Mutating an antibody Fv against a Chitinophaga helix-turn-helix protein

The starting design is an antibody Fv that sits across the helices and loops of a helix-turn-helix protein from Chitinophaga. All structures and effects on binding here are model predictions, and experiments might show otherwise.

The target: MSNYMEELYIFAFNVTAAQNARGFSEMDLAAIMGVEVSYLNKILNARRQPGFRMIHRIAEALDMPAGELLSTIPPPEELQKFKESLIELHRKNLERKKQQAASKPRNSKTTRKNSTAAK

The starting design: VH: QVQLQQSGAEVMKPGASVKISCKGTGYTSTNHYIEWVKQRPGHGLERIGEISLVIGKPNYNEKFRGKATFTADKSSKTAYMQLSSLTSEDSAVYYCARTSLFYPYDRYWGQGTSVTVSS VL: DVLMTQTPLSLPVSLGDQASISCRSSQSINSSLGYNTLEWYLQKPGQSPKLLIYKFSNRASGVPDRFSGSGSGTDFTLKISRVEAEDLGVYYCFQRRGLTGTFGGGTKLEIK

Here is the predicted structure of the unmutated complex.
Amino acid sequence: MSNYMEELYIFAFNVTAAQNARGFSEMDLAAIMGVEVSYLNKILNARRQPGFRMIHRIAEALDMPAGELLSTIPPPEELQKFKESLIELHRKNLERKKQQAASKPRNSKTTRKNSTAAK
Amino acid sequence: QVQLQQSGAEVMKPGASVKISCKGTGYTSTNHYIEWVKQRPGHGLERIGEISLVIGKPNYNEKFRGKATFTADKSSKTAYMQLSSLTSEDSAVYYCARTSLFYPYDRYWGQGTSVTVSS
Amino acid sequence: DVLMTQTPLSLPVSLGDQASISCRSSQSINSSLGYNTLEWYLQKPGQSPKLLIYKFSNRASGVPDRFSGSGSGTDFTLKISRVEAEDLGVYYCFQRRGLTGTFGGGTKLEIK
Repeated sequence: MSNYMEELYIFAFNVTAAQNARGFSEMDLAAIMGVEVSYLNKILNARRQPGFRMIHRIAEALDMPAGELLSTIPPPEELQKFKESLIELHRKNLERKKQQAASKPRNSKTTRKNSTAAK
Repeated sequence: QVQLQQSGAEVMKPGASVKISCKGTGYTSTNHYIEWVKQRPGHGLERIGEISLVIGKPNYNEKFRGKATFTADKSSKTAYMQLSSLTSEDSAVYYCARTSLFYPYDRYWGQGTSVTVSS
Repeated sequence: DVLMTQTPLSLPVSLGDQASISCRSSQSINSSLGYNTLEWYLQKPGQSPKLLIYKFSNRASGVPDRFSGSGSGTDFTLKISRVEAEDLGVYYCFQRRGLTGTFGGGTKLEIK
């Protein structure tokens, strides 16, 4: 019995590894596929499940069989490090959003009301 | 029938530049690399580098950085290599080869282009 | 990058002999994911190189079964069980790691 999240991580790992072996950035791969880079990034971070057509398009862009992306089992330690890096990235992004929200006053009585925060 | 046709032999003077072409026929996909290989008389094969035909992104062996320049025309499936500041050490047969990360058994080679640099 | 040392430089044989060509890499090239590979090529006089073996031990399409590749780590071998006249030429090993790759120095297989 397999967890569909485990399969999603395996797919994301295998795509990332093949992309790196080709020397493609995420932007390069997205351009070859004809998709927005933000959409591809969500797939590669295991935040979006690709459909069958998308799996096929990724495989074509990487010049490899779709079956290799789906079923090749990564070394367990490398896969685990990959999962932890994606989870940590997500945690850091959530924490950054919390810090941005906390430092930006809303309708409170402060001297920075409605000023545009740079960046 | 997949074929790579290279431009004809060149006789050049020292200090000149030469541009060699490699045209692919018999297939429709451009999702591969064209690899360039040098062979001097009495020497073995030496990899110069490769270019992605789909995005035009070159990758060079450090030894040839500044000597070789790769370009590509995706629509005609043609890759080019320019050699600059020619010396007698550049006298060689130059091969192009279609390469794939996961399908090396489908590799096809051009017939070679002889470059002779004479004073 | 990875250096490939190929021996012998010249290998004189009689037809029907077994031939064995060695290639040693400066670094281990094993990969569980197959992104590192070792290939063998034959170049006959006046011709482009032709792939014989890919991914360490797999024969390319149309390559006779008298050719076999073996090895792991840093030591790799190409064997020809019974040399035929059509096998004469220069053999090269080649390691590939993504966008990088290195040829061995070559071994000339020739009639004694």

Numbering is sequential along each chain, and antibody residues carry the label VH or VL. In CDR-H1, VH Asn31 hydrogen-bonds to the backbone of target Glu60 and Ala61, and VH Tyr33 to that of target Arg22. CDR-H2 covers target Phe24 and Ile32, with VH Lys57 forming a salt bridge to target Asp28. CDR-H3 stretches from target Ala21 to the loop running from Asp63 to Pro65, while VL rests on target Ala17, Ala18, Ala21 to Gly23, and Pro75. Each step mutates the parent sequence, meaning the best design so far.

Q: What happens with tryptophan in place of VH Leu101 and tyrosine in place of VH Phe102, both in CDR-H3?

A: The pair is predicted to improve binding and is carried forward. The tryptophan keeps leucine's contacts with target Ala21 and Arg22 and also reaches Ala18 and Met64. The tyrosine stays on target Met64, adds Pro65 and Glu68, and hydrogen-bonds to Glu68. Broader aromatic packing may explain the gain, though neither mutation can claim it alone.

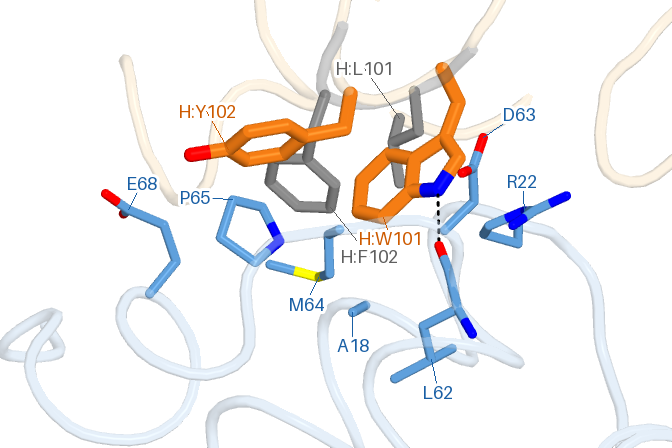
Tryptophan in place of VH Leu101 and tyrosine in place of VH Phe102 near target Ala18, Arg22, Met64 and Glu68, with old side chains gray, new ones orange and target residues blue. Here and below, any dashes link polar atoms that lie close in one sampled model; the text counts only contacts that most of the models share.

Q: What about aspartate in place of VH Tyr103, with methionine in place of VL Leu99?

A: Predicted binding is greatly reduced, so the parent sequence stays. The tyrosine lay against target Met64 and Pro65, and the leucine against target Arg22 and Gly23. The model cannot place the variant reliably, but trading a ring for a negative charge near target Asp63 is a plausible cost.

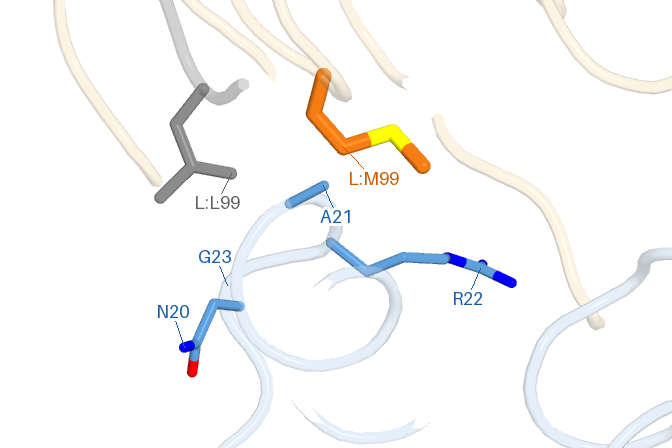
Methionine in place of VL Leu99, laid onto the parent's pose beside target Ala21, Arg22 and Gly23.

Q: Suppose we put arginine in place of VH Tyr33, aspartate in place of VL Leu33, serine in place of VL Tyr35 and tyrosine in place of VL Gly98?

A: This variant comes out far behind in the prediction and is dropped. In the parent sequence, VH Tyr33 holds target Arg22, VL Leu33 meets target Asn14, Met64, Glu68 and Thr72, and VL Tyr35 covers target Ala17 and Ala21. VL Gly98 only grazes that last alanine. The new pose is uncertain, but arginine beside Arg22 and aspartate beside Glu68 would each bring like charges together, and serine would cover little.

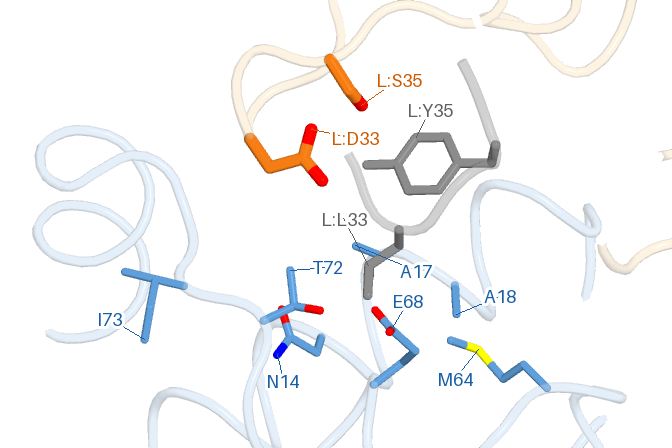
Aspartate in place of VL Leu33 and serine in place of VL Tyr35, laid onto the parent's pose near target Asn14, Ala17, Met64 and Glu68.

Q: How does glycine in place of VH Asn31 fare, together with asparagine in place of VL Gly98?

A: The design is less likely to bind, by the model, and is set aside. VH Asn31 bonded to the backbone of target Glu60 and leaned on Asp63, and glycine has no side chain for such work. The new asparagine might also crowd the space near target Ala21. Without a trustworthy pose, both ideas remain guesses.

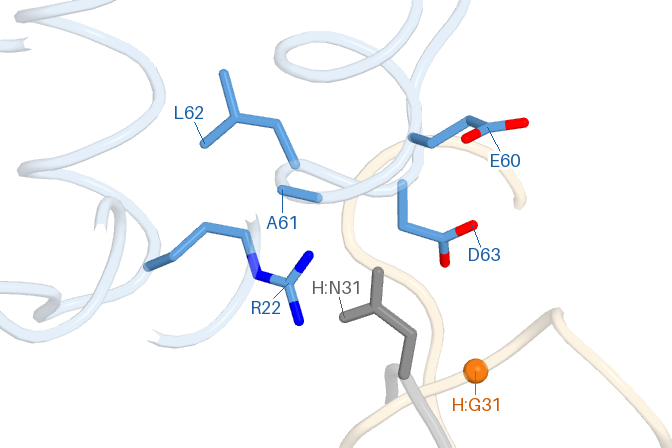
Glycine in place of VH Asn31, laid onto the parent's pose near target Glu60, Ala61 and Asp63.

Q: And lysine in place of VH Tyr102, with aspartate in place of VL Gly98?

A: These mutations are predicted to impair binding and are not kept. Lysine could in principle pair with target Glu68, but it gives up the ring lying on Met64 and Pro65. Aspartate puts a charge near the nonpolar target Ala21. Again no dependable pose emerges to tell the causes apart.

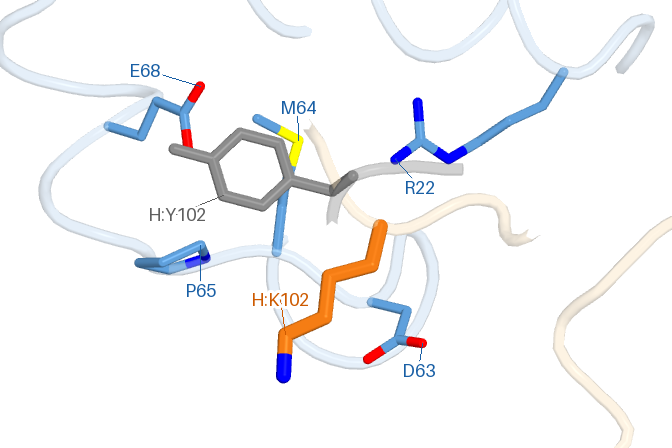
Lysine in place of VH Tyr102, with target Asp63, Met64, Pro65 and Glu68.

Q: What follows from histidine in place of VH Ser52 and valine in place of VL Leu99?

A: Predicted binding is improved, and this becomes the parent sequence. In CDR-H2, serine hardly reached target Phe24, whereas the histidine ring rests on both Phe24 and Ile32. The shorter valine keeps target Arg22 and releases Gly23. Filling space over the hydrophobic pair may outweigh the losses, which also include VH Asn31's contact with target Asp63 and VH Val54's with target Ile32.

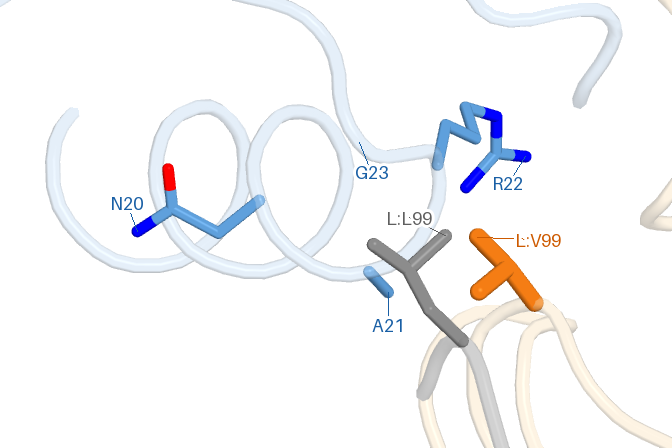
Valine in place of VL Leu99, with target Ala21, Arg22 and Gly23.

Q: What do we get from phenylalanine in place of VH Tyr33 and leucine in place of VH Val54?

A: The combination is predicted to be helpful, and both mutations stay. Removing the hydroxyl gives up a hydrogen bond to the backbone of target Arg22, but the ring now lies against Arg22 and Phe24. Leucine's extra length turns a glancing touch on target Ile32 into packing. This patch seems to reward nonpolar contact.

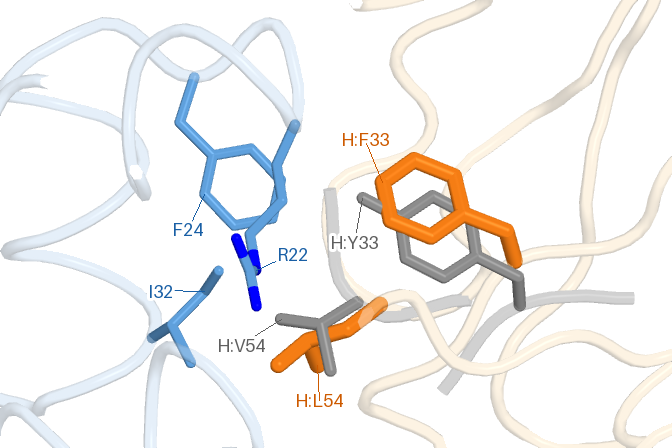
Phenylalanine in place of VH Tyr33 and leucine in place of VH Val54, with target Arg22, Phe24 and Ile32.

Q: In CDR-L1, what about tyrosine in place of VL Ser32 and leucine in place of VL Tyr35?

A: The pair comes out ahead in the prediction and joins the parent sequence. Serine only brushed target Pro75, while tyrosine spreads over Phe13, Ala17, Thr72, Pro74 and Pro75 and hydrogen-bonds to Asn14. Leucine keeps target Ala17 and Ala21 and adds Ala18, a flat, nonpolar stretch of helix. Elsewhere, VH His52 settles back onto target Ile32, and VL Val99 gains a backbone-to-backbone hydrogen bond with target Ala21. The newly covered surface probably contributes.

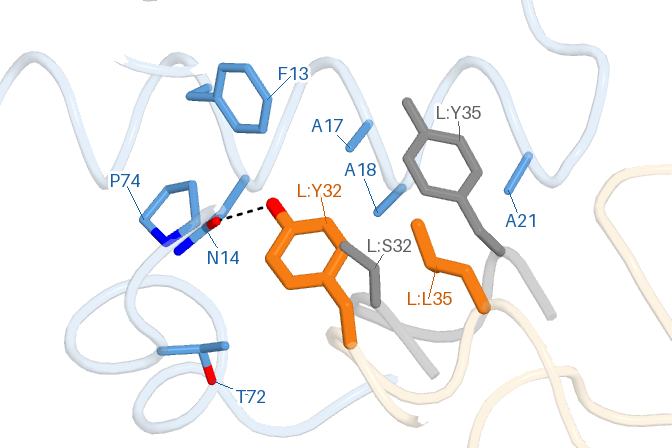
Tyrosine in place of VL Ser32 and leucine in place of VL Tyr35, with target Phe13, Asn14, Ala17, Ala18, Ala21 and Pro74.

Q: What if VH takes aspartate in place of Ser29, serine in place of Gly56, tyrosine in place of Trp101 and glutamate in place of Tyr105?

A: The result is more likely to bind, by the model, and all four are carried forward. VH Tyr101 touches target Ala21 and Arg22, just as tryptophan did in the parent sequence, and the other positions make no lasting contact before or after. VH Asn59 gains a hydrogen bond to the backbone of target Arg22, while VH Tyr103 leaves target Met64. The contacts offer no clear explanation.

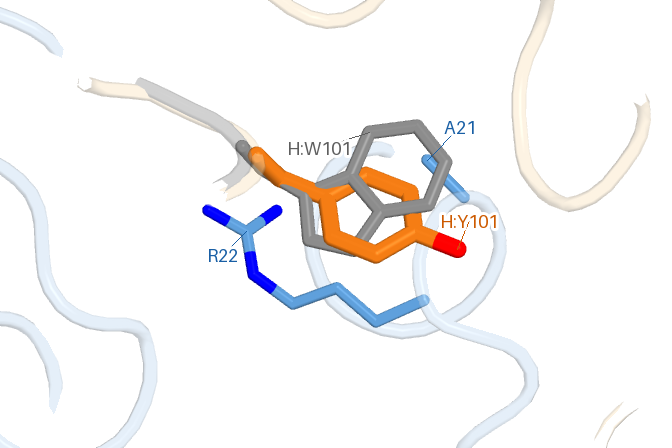
Tyrosine in place of VH Trp101, with target Ala21 and Arg22.

Q: How about serine in place of VH His52, with phenylalanine in place of VL Leu35?

A: Predicted binding is reduced, and the parent sequence stands. Serine loses target Ile32 and scarcely meets Phe24, while phenylalanine trades target Ala17 for Met64. VH Phe33 also comes off target Arg22 and Phe24, and VH Asn31 swaps its bond to target Ala61 for contact with Asp63. Thinner packing around target Phe24 is a likely contributor.

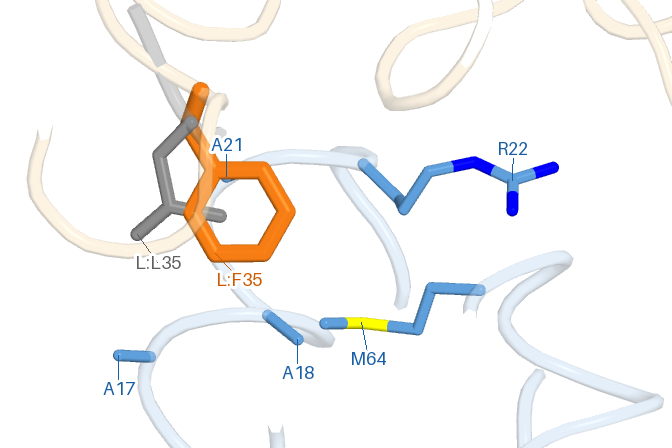
Phenylalanine in place of VL Leu35, with target Ala17, Ala18, Ala21 and Met64.

Q: What comes of leucine in place of VH Ile55 and phenylalanine in place of VH Tyr102?

A: Predicted binding is essentially unchanged, so the parent sequence is retained. Leucine meets target Phe24, Asp28 and Ile32 as isoleucine did. Phenylalanine keeps target Met64, Pro65 and Glu68 but cannot hydrogen-bond to Glu68. This suggests that the ring matters more than its hydroxyl.

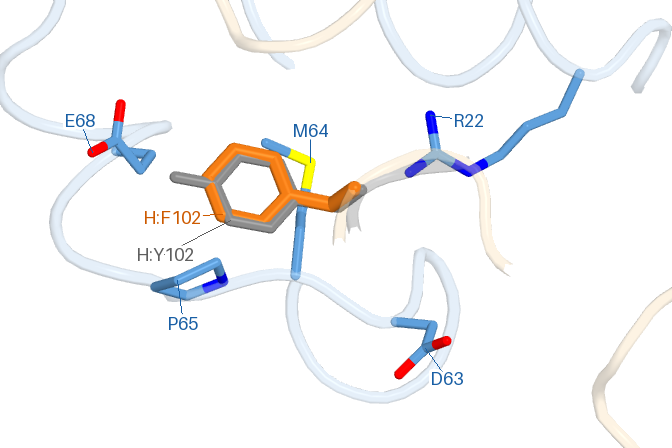
Phenylalanine in place of VH Tyr102, with target Met64, Pro65 and Glu68.

Q: And with lysine in place of VH Ile55 and tryptophan in place of VL Leu35?

A: The variant comes out behind in the prediction and is discarded. Lysine forms a salt bridge with target Asp28 but loses Phe24. Tryptophan, for all its bulk, covers the same target alanines as leucine, and VH Tyr101 gains a bond to the backbone of target Ala21. The new polar contacts may not repay a charge on the hydrophobic patch or a large ring on the helix.

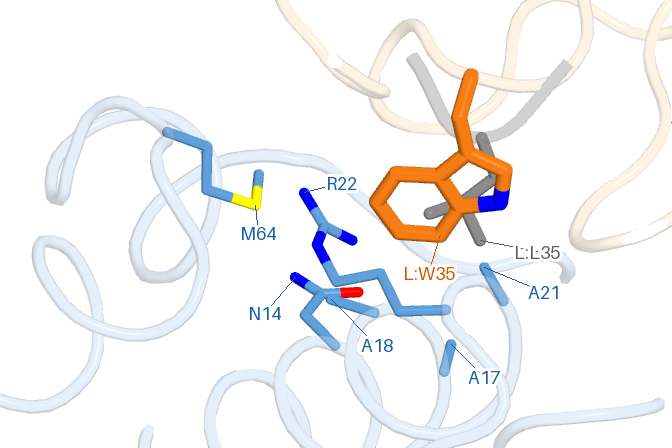
Tryptophan in place of VL Leu35, with target Ala17, Ala18 and Ala21.

Q: What is the effect of methionine in place of VH Phe33 and glutamine in place of VL Val99?

A: Together they are predicted to be harmful, and neither is kept. Methionine holds no steady contact where the ring lay on target Arg22 and Phe24. Glutamine keeps valine's contacts, reaches target Gly23 and bonds to the Arg22 backbone, but VH Asn59 loses its own bond there. VH His52 leaves target Ile32, and VH Tyr101 leaves target Ala21. The missing ring may loosen its neighbours.

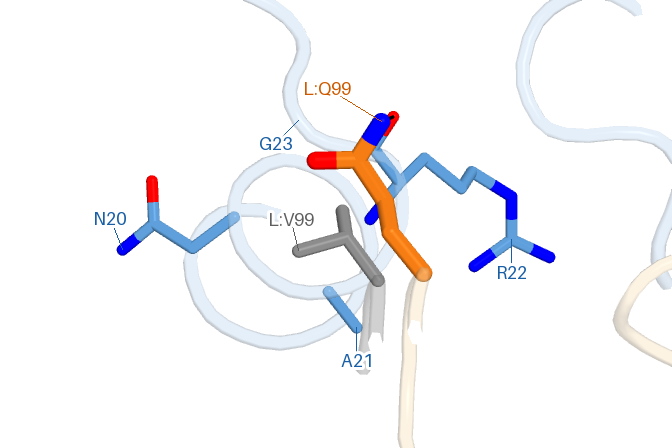
Glutamine in place of VL Val99, with target Ala21, Arg22 and Gly23.

Q: What if methionine in place of VH Phe33 and glutamine in place of VL Val99 come with histidine in place of VH Lys57 and serine in place of VH Tyr102?

A: This set is predicted to impair binding severely, leaving the parent sequence as it was. Methionine again finds no stable contact, and VL residue 99 loses its backbone bond to target Ala21. Histidine hydrogen-bonds to target Asp28 but forfeits lysine's salt bridge and its bond to the Gly23 backbone. Serine bonds to target Arg22 and the Asp63 backbone and keeps Met64, yet abandons Pro65 and Glu68. The two added mutations appear to deepen the loss, though their shares are unknown.

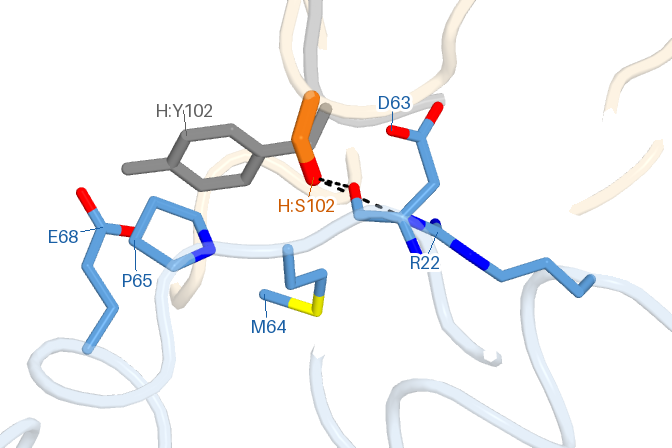
Serine in place of VH Tyr102, with target Arg22, Asp63, Met64, Pro65 and Glu68.

Q: What happens with asparagine in place of VH Lys57 and threonine in place of VH Tyr103?

A: By the model the design is less likely to bind, and it is not adopted. Asparagine keeps the bond to the backbone of target Gly23, but being short and neutral it loses Asp28. Threonine has no consistent contact where tyrosine lay on target Asp63 and Pro65. VH Tyr101 and VH Tyr102 pick up target Asp63, while their respective contact with Ala21 and bond to Glu68 disappear. Losing the salt bridge, the ring or both may account for the drop.

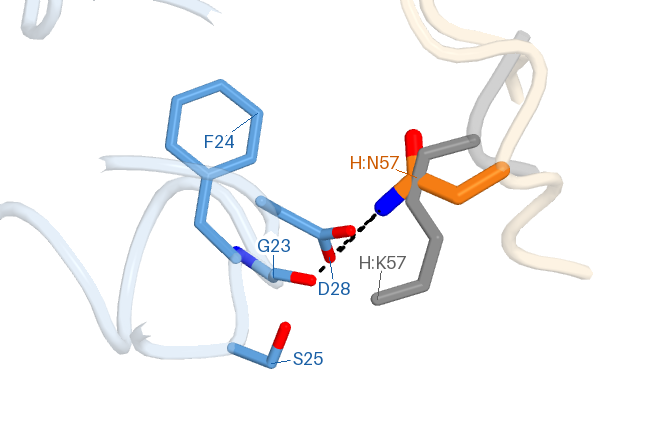
Asparagine in place of VH Lys57, with target Gly23, Phe24 and Asp28.

The best design overall is the one made in the ninth step. It is far more likely to bind than the starting design, by the model, and its interface is predicted with confidence.

Its sequence: VH: QVQLQQSGAEVMKPGASVKISCKGTGYTDTNHFIEWVKQRPGHGLERIGEIHLLISKPNYNEKFRGKATFTADKSSKTAYMQLSSLTSEDSAVYYCARTSYYYPEDRYWGQGTSVTVSS VL: DVLMTQTPLSLPVSLGDQASISCRSSQSINSYLGLNTLEWYLQKPGQSPKLLIYKFSNRASGVPDRFSGSGSGTDFTLKISRVEAEDLGVYYCFQRRGVTGTFGGGTKLEIK

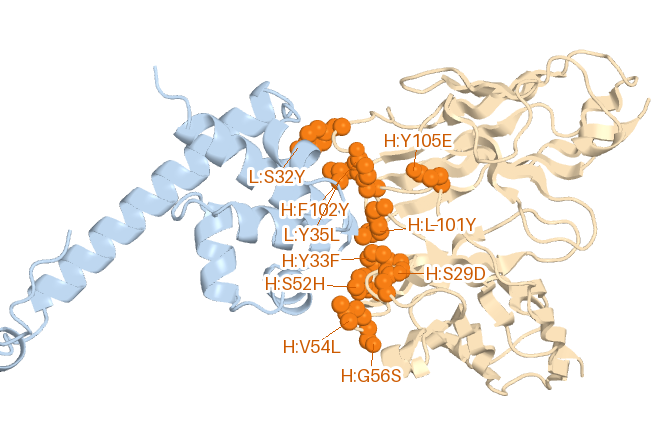
The whole final complex, with the target pale blue, the antibody pale orange and side chains that differ from the start as orange spheres.

What does this target want? The predictions favor broad packing edged with polar contacts. Over target Arg22, Phe24 and Ile32, they favor rings at VH 33 and 52, leucine at VH 54, and isoleucine or leucine at VH 55. From target Ala21 across to the Asp63 to Pro65 loop, they favor aromatics at VH 101, 102 and 103. On VL, they favor tyrosine at 32 against target Phe13 and the prolines, leucine at 33 near Met64, leucine at 35 on the alanines, and compact valine at 99 beside Arg22. The best design also keeps VH Lys57 paired with target Asp28, VH Ser100 bonded to target Asp63, and VH Asn31 and VH Asn59 bonded to the target's backbone.

The predictions disfavor variants that replace the VH rings with small or flexible side chains, put charges at packing positions, give up the VH Lys57 salt bridge, or enlarge VL Leu35 or VL Gly98. Because every step combines mutations, these preferences are inferences from patterns, and none is established for a single residue.